Nanobody recognition of a DUF5655 domain

A tyrosine flanked by two prolines sits in a loop of the target, a DUF5655 domain-containing protein from Eubacteriales. Nearby strands present a mixture of nonpolar side chains and threonines. All structures and outcomes described here are computed, with each verdict coming from a predicted interface and none from an experiment.

Target sequence: MDENILHFFDQDPDALPLYERLEKRILSEISDVRIKVQKTQITFYNSHLFACVSFAKVRKAADRPDSYIVVTFGLEHRAESPRIDIATEPYPNRWTHHVLISEPAEIDDELMAWIREAAEFSAKKKSAGRRNAS

Starting nanobody: QVQLQESGGGLVQAGGSLRLSCAASGSTDDIYLMGWYRQAPGKEREFVAAILSDGSTAYADSVKGRFTISRDNAKNTVYLQMNSLKPEDTAVYYCAVLLEDDEFYLYWGQGTQVTVSS

Backbone model:
Amino acid sequence: MDENILHFFDQDPDALPLYERLEKRILSEISDVRIKVQKTQITFYNSHLFACVSFAKVRKAADRPDSYIVVTFGLEHRAESPRIDIATEPYPNRWTHHVLISEPAEIDDELMAWIREAAEFSAKKKSAGRRNAS
Amino acid sequence: QVQLQESGGGLVQAGGSLRLSCAASGSTDDIYLMGWYRQAPGKEREFVAAILSDGSTAYADSVKGRFTISRDNAKNTVYLQMNSLKPEDTAVYYCAVLLEDDEFYLYWGQGTQVTVSS
């Protein structure tokens, strides 16, 4: 386990098993994936960013589980599902989706299909600028 | 961090023009997108126009043909030329950026008021 990932979960150690399950599926099912740990998110890349994990507050406090992760991913369309907590279109034909995950069973084939689609979309993009991905 | 400074807002009669400017300073090496958004009273903030680091542009349908976004790379500044203004364009206009390593979240400027009188 990367020490930077462990330190990211110091703020909620009980959420680490959710992240580990998700990371394992991403690395096993999607090719050419790199991981970058940042201050507020863990980010997944191929030629470009395609998903991240964070503790974003995408629900009102009363509706947030005690432990959770939020999976964020970009698609060229708005995915239609009650699971999507927030979807925004920062510019035309680019939709950012946020999905709160609080139980291992929610890391399922539907979630992985969205992440895989995001990775495929990302792989087609031109580099938008200089990127330090090492 | 990146800092954004907007200017150029004001009061103008319908049919008139304004040019908004947004200068970015600080940590600007990783800007993926610079754009303009607007918020009218009682409404959600909405996309207006953007220019990406590769020079491509995008516009909301409501402003196509009337507004033009451009960039001065030497100054890290984007401009929004607003022509044929309508009262419906009245809003606070916000500059915002997407960063390459944090592109899921917009970083916002303070906003500049545009008021179009009929």

In the starting design, which is the first lead, binder Y32, L33, F47 and L98 gather around that tyrosine, target Y91. Binder F104, in the CDR3 loop, rests on the strands. Numbering runs sequentially along each chain and follows no antibody scheme.

The first mutant changes D to L at position 101 and E to M at 103, both in CDR3. With these in place, predicted binding is far weaker than for the current lead. Binder D101 originally makes a backbone hydrogen bond to target Q38, while E103 touches target L49 and forms a salt bridge with R94. Both charges disappear, but no reliable pose shows which loss matters.

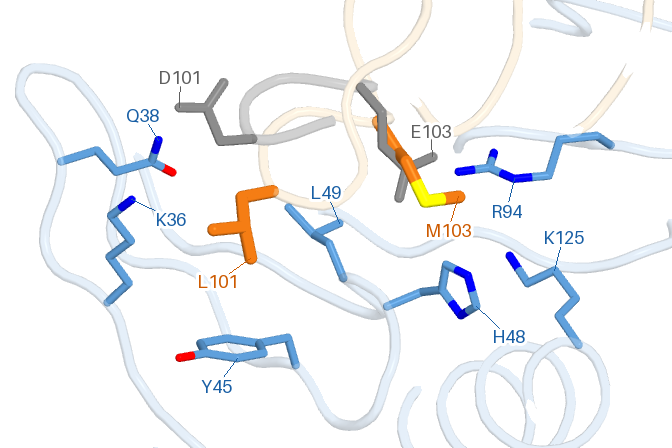
D to L at 101 and E to M at 103 near target Q38, L49 and R94, with old side chains gray, new ones orange and target residues blue. Throughout, dashed lines are the polar contacts of just the one model drawn; the text goes by what most predictions agree on, which may be fewer bonds.

Prediction places S to W at position 53, with Y to N at 105, about level with the current lead, which is retained. In CDR2, tryptophan reaches target K126, S127 and A128, where serine only grazes A128, and binder E100 also gains contacts. The smaller N105 gives up packing against target H98, so gains and losses may cancel.

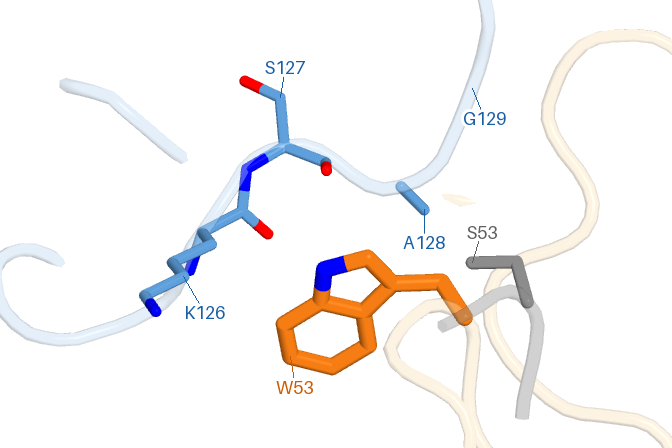
S to W at 53 beside target K126, S127 and A128.

The computed verdict on E to H at position 100 and F to H at 104 is greatly reduced binding. Binder E100 only skims the surface, whereas F104 covers target A51, C52, T72, F73 and T96. Polar histidine plausibly suits that patch poorly, although the mutant cannot be placed with confidence.

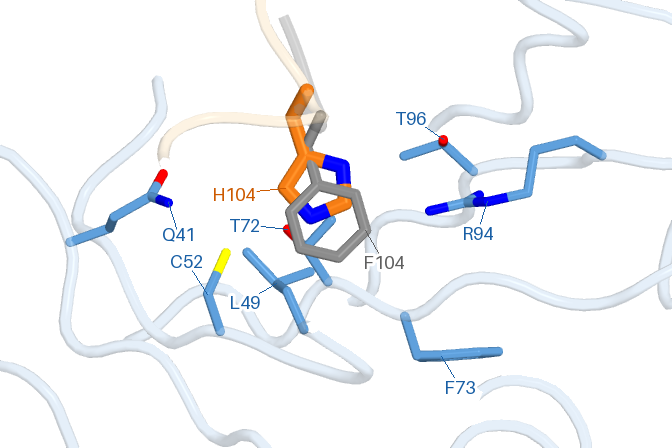
F to H at 104 among target C52, T72, F73 and T96.

The predicted effect of Y to N at position 32 and F to Y at 104 is negative. The first removes a CDR1 side chain that hydrogen-bonds to target Y91, and the second adds a hydroxyl to the ring lying on the strands. Either could be costly, and the new pose is uncertain.

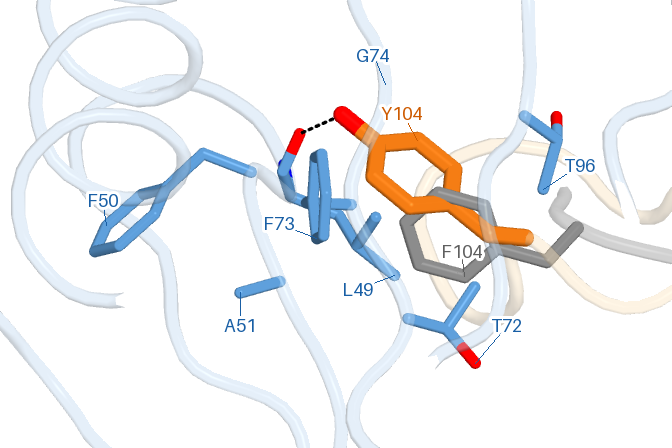
F to Y at 104 near target A51, T72 and F73.

With E to L at position 100 and D to W at 101, modelled binding is weaker than for the current lead. Binder L100 settles against target H48, and W101 against target K36 and Y45, with backbone hydrogen bonds now to Q41 as well as Q38. These richer contacts do not explain the decline.

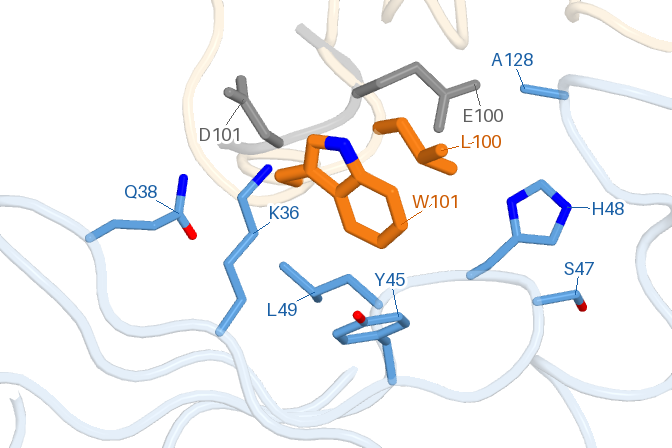
D to W at 101 and E to L at 100 near target K36, Y45 and H48.

Modelling puts L to A at position 33, with A to S at 58, far below the current lead. Binder L33 leans on target Y91, while A58 in CDR2 merely brushes target P92. Shortening the leucine probably removes nonpolar cover from the tyrosine, but no dependable pose confirms this.

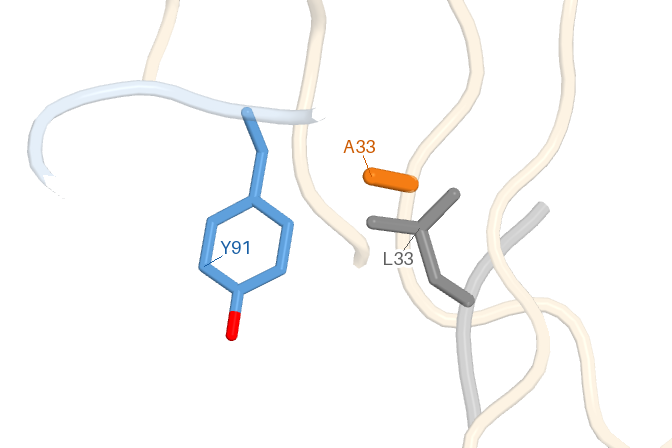
L to A at 33 beside target Y91.

For D to N at position 102 and F to L at 104, the predicted verdict is improved binding, and this mutant becomes the current lead. Binder N102 hydrogen-bonds to target Q41 and packs against Q41 and L49, which the aspartate hardly reaches. Binder L104 keeps target A51 and F73, exchanges C52 and T72 for L49 and F50, and makes a backbone hydrogen bond to T96. The nanobody shifts, losing some CDR3 contacts while its framework gains packing on target P90 and a salt bridge from binder E44 to target R78. The pair may allow a better overall seating.

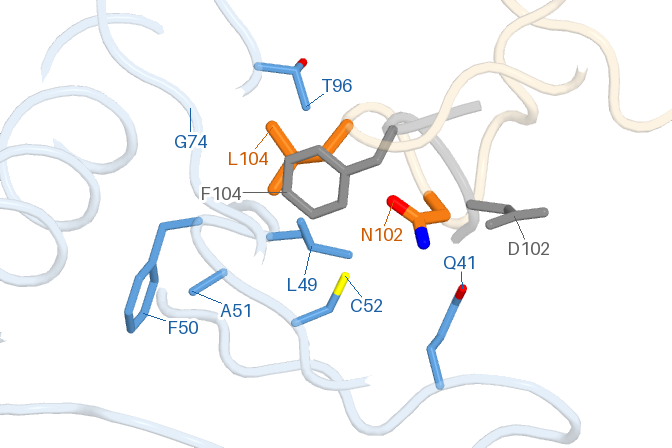
F to L at 104 and D to N at 102 with target Q41, L49, A51 and T96.

The next mutant combines A to L at position 50, L to E at 98 and Y to F at 107, and its computed effect is strongly negative. In the lead, binder A50 meets target Y91, binder L98 meets target P90, and position 107 is peripheral. Crowding the loop or placing a charge against it could be responsible, though no trustworthy pose emerges.

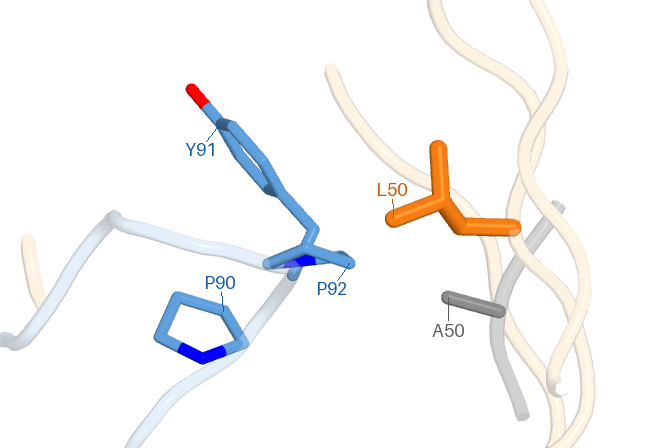
A to L at 50 beside target P90, Y91 and P92.

With L to F at position 52 and Y to I at 105, predicted binding is stronger, and both are carried forward. Binder L52 has no stable contact, but phenylalanine reaches target Y91, and in the shifted pose binder L98 regains that ring too. Binder I105 touches the strands only lightly, where the tyrosine lay against target A56 and H98. Fuller enclosure of target Y91 may outweigh that loss.

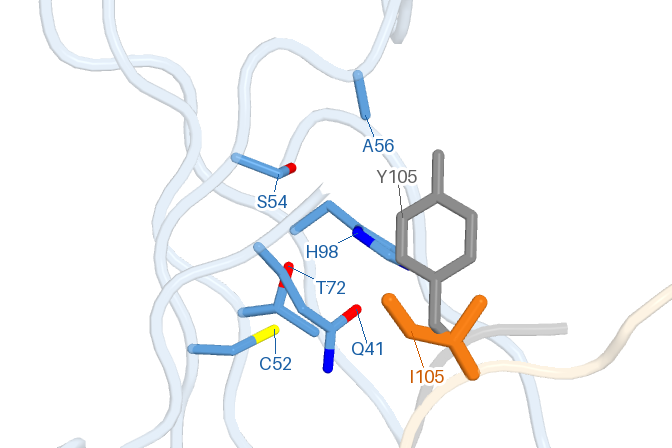
Y to I at 105 near target C52, T72 and H98.

Prediction ranks F to Y at position 52, with L to I at 106, far below the current lead. Binder Y52 still meets target Y91, but residue 106 moves from target P90 to T88. The pose changes and backbone hydrogen bonds to target R94 and T96 vanish, suggesting that even conservative mutations can unseat CDR3.

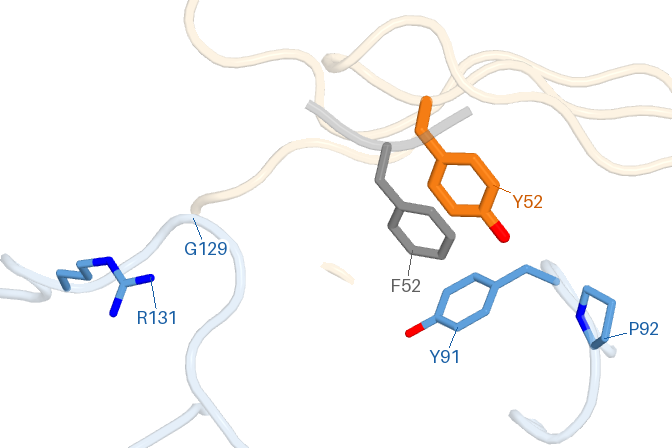
F to Y at 52 near target Y91 and P92.

The modelled verdict on F to D at position 52 and E to L at 100 is reduced binding. Aspartate loses the ring contact with target Y91, and binder E103 loses its backbone hydrogen bond to target R94. A new contact between binder L100 and target A133 apparently does not compensate.

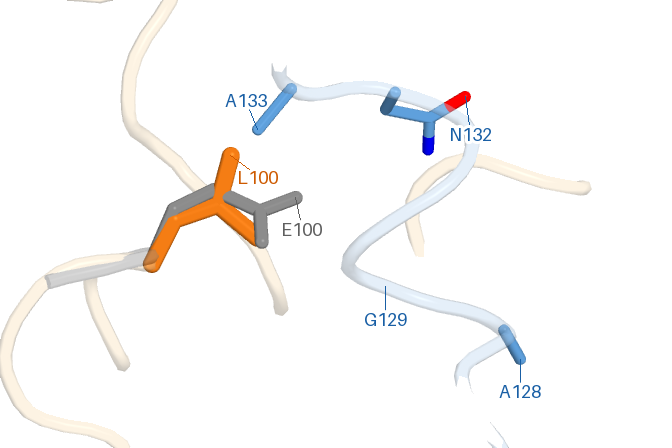
E to L at 100 near target A128 and A133.

The expected effect of D to Q at position 101 and L to G at 106 is sharply negative. Residue 101 grazes target Q38 and L49 in either form. Glycine, however, has no side chain to lay on target P90 and may loosen CDR3, consistent with binder L98 slipping off target Y91.

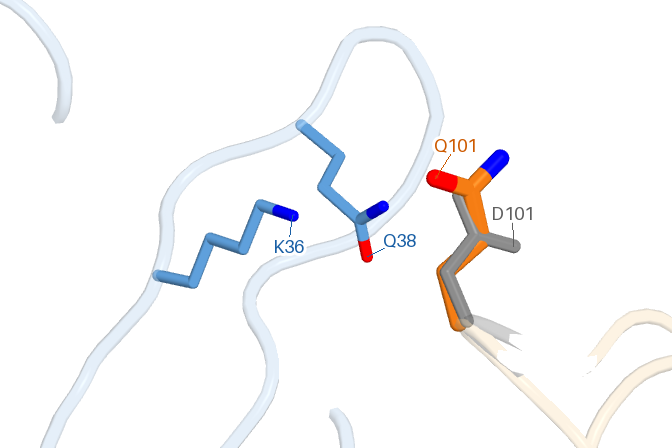
D to Q at 101 beside target K36 and Q38.

With D to S at position 30 and E to R at both 100 and 103, computed binding is stronger, giving a new current lead. Binder S30 and R100 make no lasting contact, and R103 forfeits the glutamate's salt bridge to target K125 and backbone hydrogen bond to R94. Binder I105 gains packing on target T72, but the contacts do not readily explain the result.

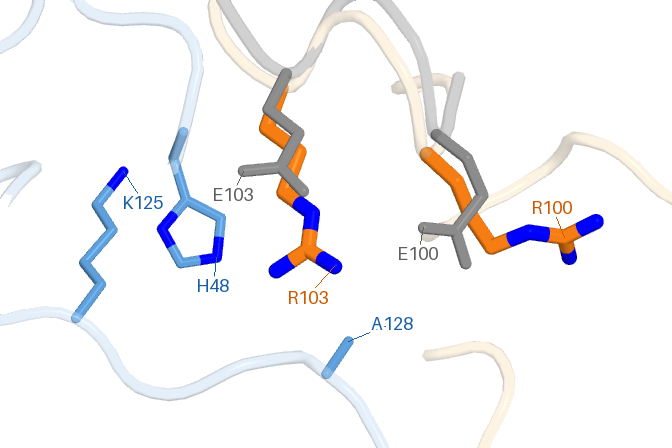
E to R at 103 and 100 near target H48, K125 and A128.

Modelling places Y to L at position 32, L to S at 98 and Y to L at 107 far below the current lead. Of the three original residues, only L98 packs firmly, spanning target P90 and Y91. A small polar serine there is the likeliest cause, although the mutant's pose is unresolved.

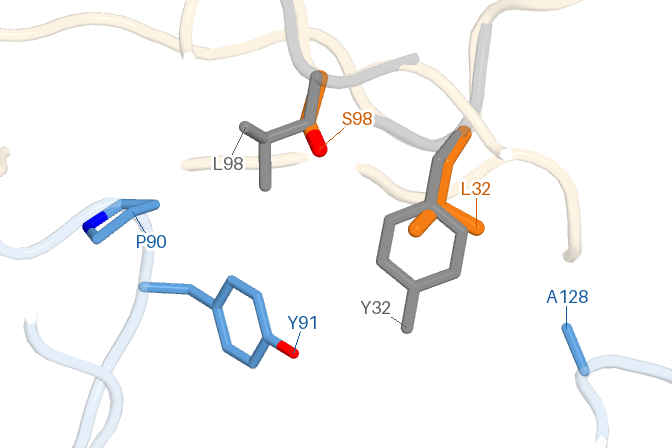
Y to L at 32 and L to S at 98, laid onto the earlier pose, with target P90, Y91 and A128.

The predicted verdict on L to F at position 98 and L to Y at 106 is much reduced binding. Binder F98 keeps target P90 but loses Y91, while binder Y106 leaves P90 for target T96 and H98. The nanobody moves, breaking the hydrogen bonds from its N102 and L104. The larger rings seem to gain contacts at the expense of the established fit.

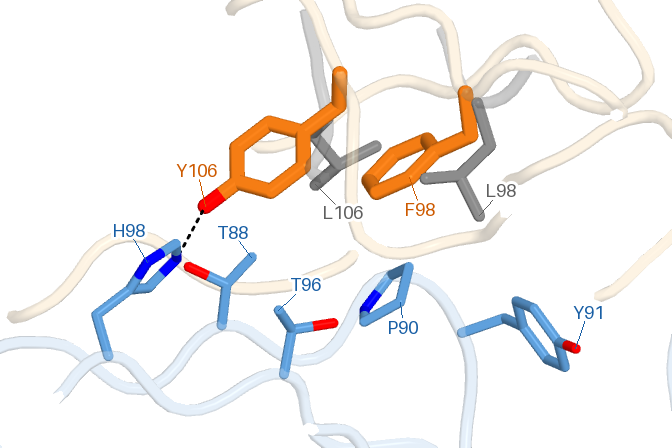
L to Y at 106 and L to F at 98 near target P90, Y91, T96 and H98.

The best design therefore carries S30, F52, R100, N102, R103, L104 and I105, and is predicted to bind far better than the start.

Final nanobody: QVQLQESGGGLVQAGGSLRLSCAASGSTDSIYLMGWYRQAPGKEREFVAAIFSDGSTAYADSVKGRFTISRDNAKNTVYLQMNSLKPEDTAVYYCAVLLRDNRLILYWGQGTQVTVSS

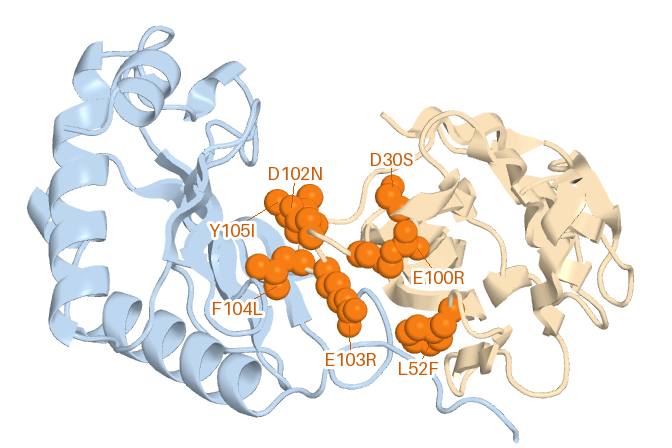
The final complex, with the target pale blue, the binder pale orange and side chains that differ from the start as orange spheres.

The predictions favor a nonpolar cradle for target P90, Y91 and P92, built from binder aromatics at 37, 47 and 52, leucines at 33, 98 and 106, and alanines at 50 and 58. On the strands they favor aliphatic side chains at binder 104 and 105, with a backbone hydrogen bond from 104 to target T96. Polar support comes from an amide at binder 102 facing target Q41 and an acid at binder 44 facing target R78. Because mutations arrive in groups, each single-position preference is an inference. With that caution, the predictions argue against shrinking or reshaping the cradle's leucines, placing polar groups at 52, 98 or 104, and adding bulk merely to gain contacts.